# Antibody interactions with a Bradyrhizobium RAMA domain-containing protein

The target was a RAMA domain-containing protein from Bradyrhizobium: MSNSITFNVTDPVLAMQVAELIARYEGKSTAPKAEQQPTEGNKPLVGITNGRRVEIPHGEQLWHNYLGTDLHATVENGMIRFEDKIYDSPSKAALVAGLTVNKSCNTPNGYKWWNVKRDGKWIPIEKLAE

The starting antibody Fv, numbered sequentially along each chain, was: VH: EVKLEESGGGLVQPGGSMKLSCAASGFSIKNRYMDWVRQSPEKGLEWVAEIINQGGKIAIHYAESVKGRFTVSRDDSKSSVYLQMNSLRAEDTGIYYCSGAGFFYWGQGTLVTVSA VL: QVVLTQSPGIMSASPGEKVTITCSASSSVGNIYWFQQKPGTSPKLWIYSTSFLASGVPARFRGSGSGTSYSLTISRMEAEDAATYYCQQASKDYITFGGGTKLEIK

This is the structural model for those sequences.
């Protein structure tokens, strides 16, 4: 049985977008790509805070303003890059970042300390739980 | 990659002056601790000075042994920190390190020799 | 001003041997740092905030202590661990270093 749907698309940008979608659907997948696990280089950060699971995609930007200083980090393959180093938890990354500004910084709760941008707003990463 | 590169060291007579520079790349020195640390065989590692700009206010602290003779400064637009050393003494001889971001980063050091 | 006294000043250890270096403070401090330095190189941050290993530091290293008594421990000495180790404390307005411990491989 033929699954044929015909549309008249006169907008050249929309036509290109439709053509790209069709090519992706028909040309690139003989099996759903949704079943493929992330590659070793693209793992999300996964953690538990207050008994709840938090997951943050690879490539996400993290931010905190500490004592007037904007500190930035990135989720990289299940870990956190702060400047040229990788840390295996939000709290370790937060402590290191805080110590660069305040030599007396104590270990923060990294899930409350780091923020991620959602819907135009920076929210603590713990808010992504559930 | 983070790098700190000191320059300006050399030979100087007692009572003389010298200015050290530290150029930073790979991180922002803005609102971060920057420190000078020196090393000699007699005293090992010795902290010299710190400078931080926090909330628009610059805080500076010196080791007692250099207070009144040394001045630390920074130029965040050039990612640089400076150490002006005046009234130099033989005991100021050593390798001077720039250390950044609360001692997480270190330069290679520059040798200062105070000798007649 | 807090004085940090390291012990021993020099020691040797064979491969696989457990090593302990101590740092004693003249008054209570909140946290200390440890730095490793090899000849001809600058110090490297090795342990921060008493017990956290800096990035790339082998898991055989451990920092511990509180108050006036702190230690760096190597569970199994390796040749690459031969270096001088310095402890450091930072108070609000000043920083002090220990005198160093030179660790040699037998």
């Amino acid at each position: 049985m033929s699954n044929s749907i015909t549309f008249n698309v006169t907008d050249p940008v929309l036509a290109m977008q439709v053509a790209e979608l069709i090519a992706r659907y028909e040309g690139k997948s003989t099996a759903p790509k949704a079943e493929q696990q992330p590659t070793e280089g693209n793992k999300p950060l996964v953690g538990i805070t207050n008994g709840r699971r938090v997951e943050i995609p690879h490539g996400e930007q993290l931010w905190h303003n500490y004592l007037g200083t904007d500190l930035h980090a990135t989720v990289e393959n299940g870990m956190i890059r702060f400047e040229d180093k990788i840390y295996d938890s939000p709290s370790k990354a937060a402590l290191v970042a805080g110590l660069t500004v305040n030599k007396s910084c104590n270990t923060p709760n990294g899930y409350k300390w780091w923020n991620v941008k959602r819907d135009g707003k920076w929210i603590p990463i713990e808010k992504l739980a559930e | 990659e983070v790098k700190l590169e000191e320059s300006g060291g050399g030979l100087v007579q007692p009572g003389g002056s010298m200015k050290l520079s530290c150029a930073a790349s790979g991180f922002s020195i803005k609102n971060r601790y920057m420190d000078w640390v020196r090393q000699s065989p007699e005293k090992g590692l010795e902290w010299v000075a710190e400078i931080i700009n926090q909330g628009g206010k610059i805080a500076i602290h010196y080791a007692e042994s250099v207070k009144g003779r040394f001045t630390v400064s920074r130029d965040d637009s050039k990612s640089s920190v400076y150490l002006q050393m005046n009234s130099l003494r033989a005991e100021d001889t050593g390798i001077y390190y720039c250390s950044g971001a609360g001692f997480f980063y270190w330069g290679q050091g520059t040798l200062v020799t105070v000798s007649a | 001003q807090v004085v940090l006294t390291q012990s021993p000043g020099i020691m040797s250890a064979s491969p696989g041997e457990k090593v302990t270096i101590t740092c004693s403070a003249s008054s209570s401090v909140g946290n200390i740092y440890w730095f490793q330095q090899k000849p001809g190189t600058s110090p490297k941050l090795w342990i921060y905030s008493t017990s956290f290993l800096a990035s790339g530091v082998p898991a055989r290293f451990r920092g511990s202590g509180s108050g006036t008594s702190y230690s760096l421990t190597i569970s199994r000495m390796e040749a690459e661990d031969a270096a001088t180790y310095y402890c450091q404390q930072a108070s609000k307005d000043y920083i002090t270093f220990g005198g160093g411990t030179k660790l040699e491989i037998k």

All structures and changes in binding described here were computed, and none was measured experimentally.

## The heavy-chain loops

The first trial introduced heavy-chain G55N in CDR-H2, where the glycine had only grazed target L67. The sequence containing G55N was predicted to bind more tightly and became the parent sequence, the best so far and the basis for further substitutions. The asparagine hydrogen-bonded to the backbone of target L67, which probably helped secure this loop.

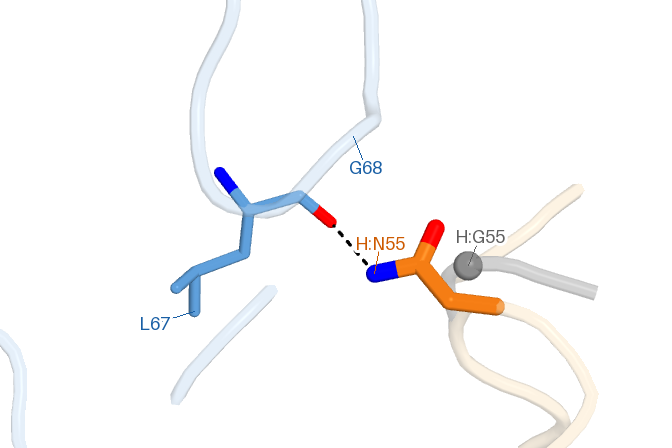
Heavy-chain G55N beside target L67 and G68, with the old side chain in gray, the new in orange and target residues in blue. In every panel, a dashed line is a polar contact in that particular model; only those that persist from model to model count as bonds in the text.

The second trial combined heavy-chain N31T, R32N, Q54F and F104I. N31 had hydrogen-bonded to target T69, R32 had formed a salt bridge with target E83 and a hydrogen bond with T100, Q54 had bonded to the target V101 backbone, and F104 had rested against target V96, L99 and T100. The set was expected to weaken binding greatly. No reliable pose emerged, so the cause remained uncertain, although a charge pair and an aromatic contact had been removed together.

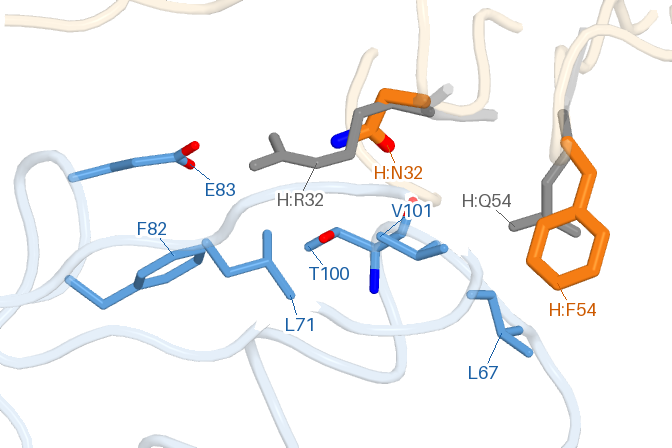
Heavy-chain Q54F and R32N, overlaid on the parent pose, near target L67, E83, T100 and V101.

The third trial concerned heavy-chain Y105D in CDR-H3, where the tyrosine had lain against target E83 and hydrogen-bonded to it. Predicted binding worsened. The aspartate formed a salt bridge with target K85 but sat close to the like-charged E83, and several hydrogen bonds elsewhere disappeared. Repulsion and the loss of the ring probably outweighed the new charge pair.

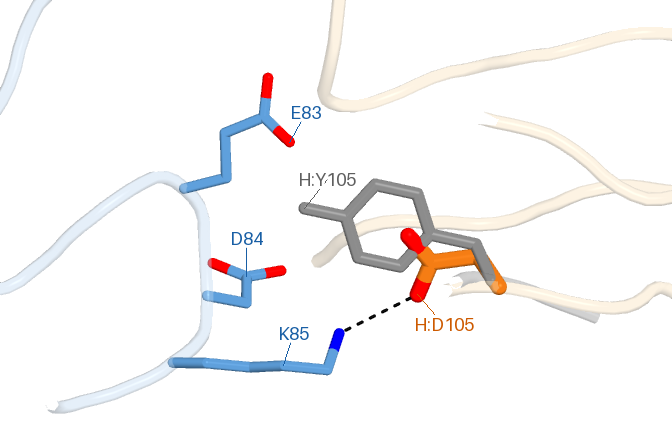
Heavy-chain Y105D with target E83, D84 and K85.

## Both chains around the target helix and its flanks

The fourth trial joined heavy-chain Q54R and G102I with light-chain S55Y and A90I. Heavy-chain Q54 had bonded to the target V101 backbone, while G102 had lacked a persistent contact. Light-chain S55 had touched target K85 and Y87 and bonded to the I86 backbone, and A90 had scarcely reached target K103. In silico, the combination appeared to improve binding, and it became the parent sequence. Heavy-chain R54 kept the backbone bond and also met target L67, while I102 lay along target T100 through K103. Light-chain Y55 covered target K85 and I86, and I90 pressed against K103. Larger side chains plausibly filled unused space, though no single substitution could be credited.

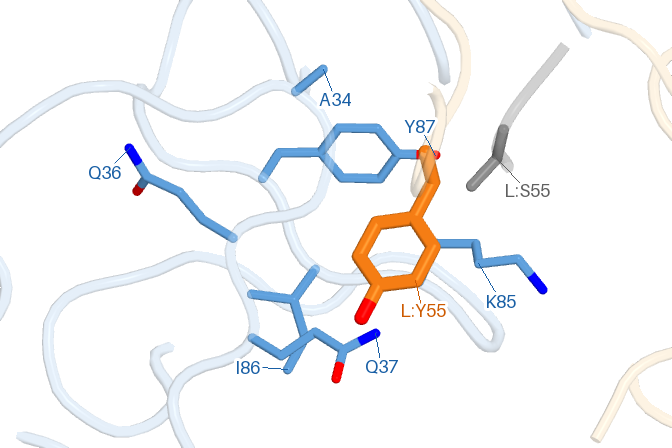
Light-chain S55Y with target K85, I86 and Y87.

The fifth trial made heavy-chain R32K, R54K and N55R with light-chain Y55S. Heavy-chain R32 had paired with target E83 and touched T100 and V101, R54 and N55 had held the target backbone at V101 and L67, and light-chain Y55 had covered target K85 and I86. This sequence was predicted to bind far more loosely. The pose shifted, and although heavy-chain K32 kept the salt bridge and light-chain S55 regained its earlier contacts, heavy-chain K54 and R55 made only glancing contact. Preserving charge was apparently insufficient, perhaps because both CDR-H2 hydrogen bonds were lost.

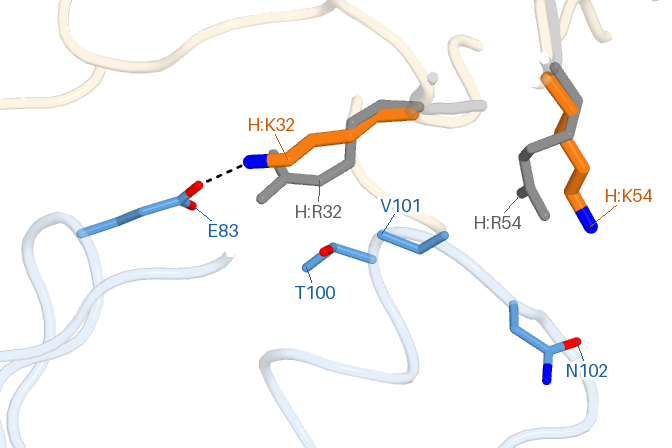
Heavy-chain R32K and R54K, with the parent overlaid on the new pose, near target E83, T100, V101 and N102.

The sixth trial combined heavy-chain N55R with the reversions heavy-chain I102G and light-chain Y55S and I90A. These replaced the residue bonded to target L67 and the side chains resting on target T100 through K103, K85 and I86. The expected effect was a large weakening of binding. In a shifted pose, heavy-chain R55 met target G68 without the hydrogen bond, G102 barely reached the target, and light-chain S91 and K92 lost their backbone bonds to target K103. Reduced bulk may have contributed, but N55R and Y55S were shared with the previous trial and could also have been responsible.

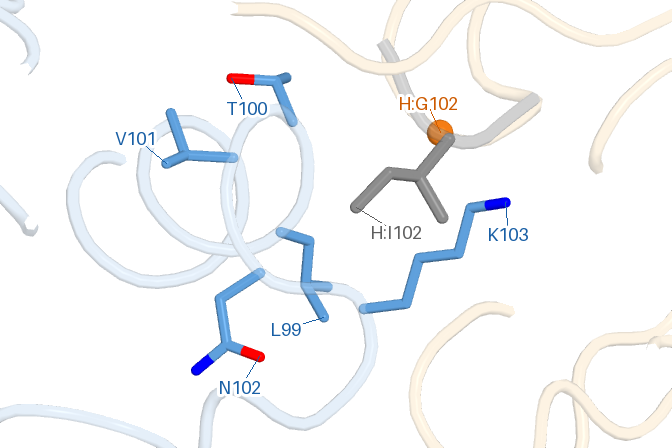
Heavy-chain I102G with target L99 through K103.

The seventh trial examined heavy-chain E50T and I102R with light-chain Y48R and A54V. Heavy-chain E50 had formed a salt bridge with target K103, which I102 also contacted. The light-chain framework residue Y48 had lain on target L95, V96 and L99, whereas A54 had made no lasting contact. Modelled binding deteriorated sharply, and the complex could not be placed with confidence. Removing the partner of target K103 while adding positive charge beside it and against the nonpolar helix offered a plausible, unconfirmed explanation.

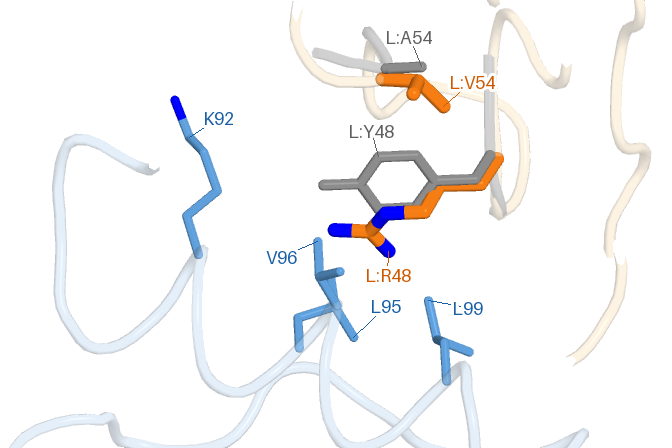
Light-chain Y48R and A54V, overlaid on the parent pose, near target K92, L95, V96 and L99.

## CDR-H3 and CDR-L3

The eighth trial paired heavy-chain I102N and F104W, at positions that had contacted target T100 through K103 and target V96, L99 and T100, respectively. Computationally, binding appeared much weaker. W104 retained the same neighbors, while N102 bonded to the target L99 backbone but kept only K103 of its former contacts. CDR-H2 also lost its hold on target L67. The new hydrogen bond may have been a poor exchange for nonpolar coverage, or the larger ring may have fitted badly.

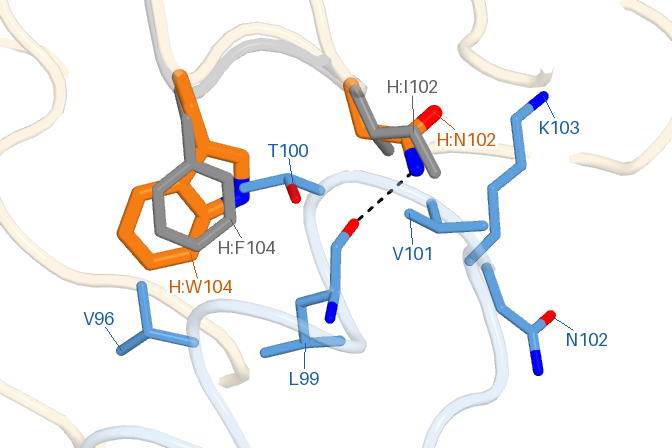
Heavy-chain I102N and F104W with target V96 and L99 through K103.

The ninth trial introduced light-chain S91D and K92E, both at residues whose backbones had hydrogen-bonded to target K103. The resulting sequence was predicted to bind about as tightly, and the parent sequence was retained. Both bonds survived, as suited interactions made through the main chain, and neither acid formed a salt bridge. Heavy-chain N55 lost its bond to target L67, suggesting that this bond was not indispensable.

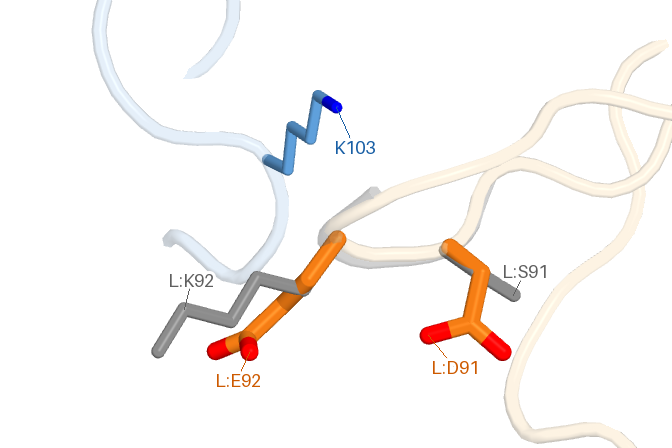
Light-chain S91D and K92E with target K103.

The tenth trial made heavy-chain F104Y alone, adding a hydroxyl to the ring that had rested on target V96, L99 and T100. The substitution was expected to weaken binding severely. The pose moved, the tyrosine lost target L99, and heavy-chain V2 and N55 lost their hydrogen bonds to target D84 and L67. This largely nonpolar site probably could not accommodate the hydroxyl without displacing the antibody.

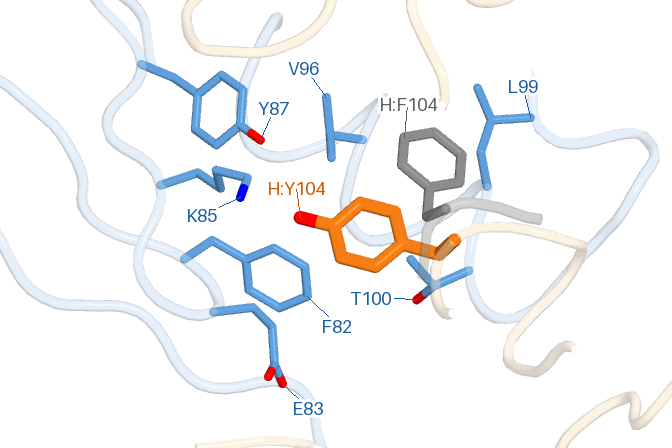
Heavy-chain F104Y with target F82, V96, L99 and T100.

## The light chain and the helical face

The eleventh trial combined heavy-chain F104G and light-chain Y48P, replacing rings that had together covered target L95, V96, L99 and T100. Predicted binding fell steeply, and no dependable pose was obtained. The hydrophobic center of the interface had presumably been emptied, and proline may also have distorted the framework.

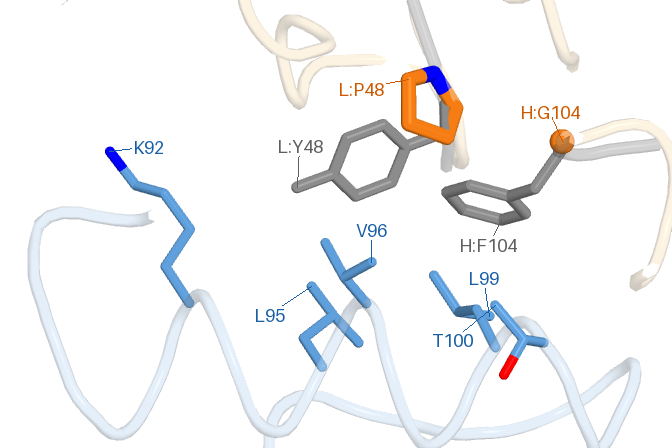
Light-chain Y48P and heavy-chain F104G, overlaid on the parent pose, near target L95, V96, L99 and T100.

The twelfth trial tested light-chain N31Y and F52N. N31 in CDR-L1 had made no consistent contact, while F52 in CDR-L2 had leaned on target L95. In silico, the pair appeared to strengthen binding, and it was carried into the parent sequence. Y31 hydrogen-bonded to the backbone of target K103, whereas N52 only brushed L95. Heavy-chain R32 regained a hydrogen bond to target T100, which I102 ceased to touch. The longer reach of tyrosine may have explained the gain, although the substitutions were not tested separately.

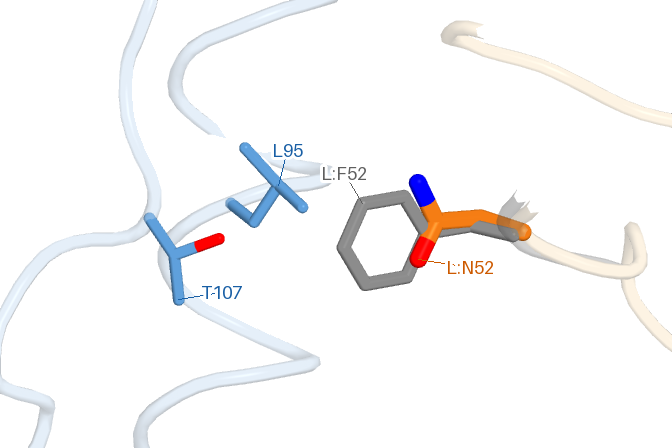
Light-chain F52N with target L95 and T107.

The thirteenth trial brought together heavy-chain F27S and R32M with light-chain Y31W and Y48K. Heavy-chain F27 had grazed target E83, and R32 had engaged target E83, T100 and V101. Light-chain Y31 had bonded to target K103, and Y48 had covered target L95, V96 and L99. This sequence was predicted to bind much more loosely. Its pose was too uncertain to interpret, though losing the salt bridge and placing a charge against the helix were both plausible causes.

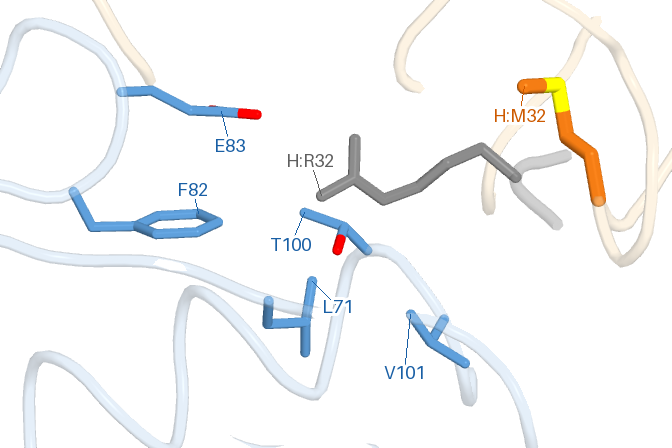
Heavy-chain R32M with target L71, F82, E83, T100 and V101.

The fourteenth trial made light-chain Y48M alone, replacing the ring that had spanned target L95, V96 and L99. A large loss of binding was predicted. Methionine kept V96 and L99 but lost L95, and heavy-chain R32 and N55 lost their hydrogen bonds to target T100 and L67, despite a few new contacts elsewhere. Hydrophobicity alone seemed insufficient, and the broad, rigid ring probably helped to seat the antibody.

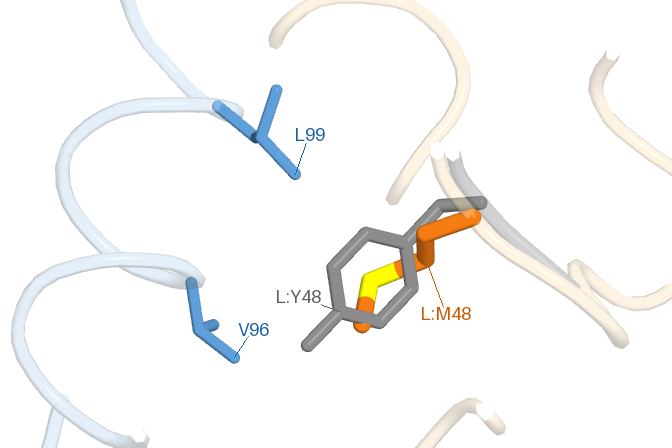
Light-chain Y48M, with the parent overlaid on the new pose, near target V96 and L99.

## The interface as a whole

The best design came from the twelfth trial and was predicted to bind far better than the starting antibody, with a confidently modelled interface. It carried heavy-chain Q54R, G55N and G102I and light-chain N31Y, F52N, S55Y and A90I.

Its sequence was: VH: EVKLEESGGGLVQPGGSMKLSCAASGFSIKNRYMDWVRQSPEKGLEWVAEIINRNGKIAIHYAESVKGRFTVSRDDSKSSVYLQMNSLRAEDTGIYYCSGAIFFYWGQGTLVTVSA VL: QVVLTQSPGIMSASPGEKVTITCSASSSVGYIYWFQQKPGTSPKLWIYSTSNLAYGVPARFRGSGSGTSYSLTISRMEAEDAATYYCQQISKDYITFGGGTKLEIK

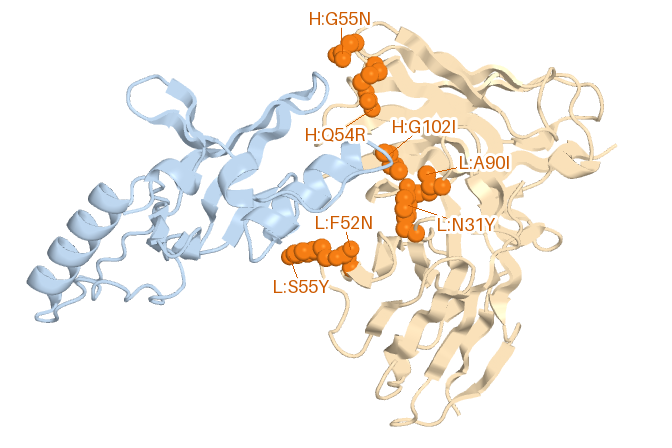
The final complex, with the target in pale blue, the antibody in pale orange and side chains that differ from the start as orange spheres.

The predictions favored aromatic coverage of the target helix at L95, V96, L99 and T100, specifically by heavy-chain F104 and light-chain Y48. Target E83 was best served by heavy-chain R32 and Y105, and the target L67 backbone by a short polar side chain, heavy-chain N55. Around target K103, the favored arrangement comprised an acid at heavy-chain 50, isoleucines at heavy-chain 102 and light-chain 90, tyrosine at light-chain 31 and backbone bonds from CDR-L3. Heavy-chain R54 and light-chain Y55 supported the flanks. Apart from heavy-chain positions 55, 104 and 105 and light-chain 48, these preferences rested on grouped substitutions and were less certain.

The predictions disfavored an acid beside target E83, an added hydroxyl at heavy-chain 104 and loss of the ring at light-chain 48, and they showed no benefit from adding acids to CDR-L3.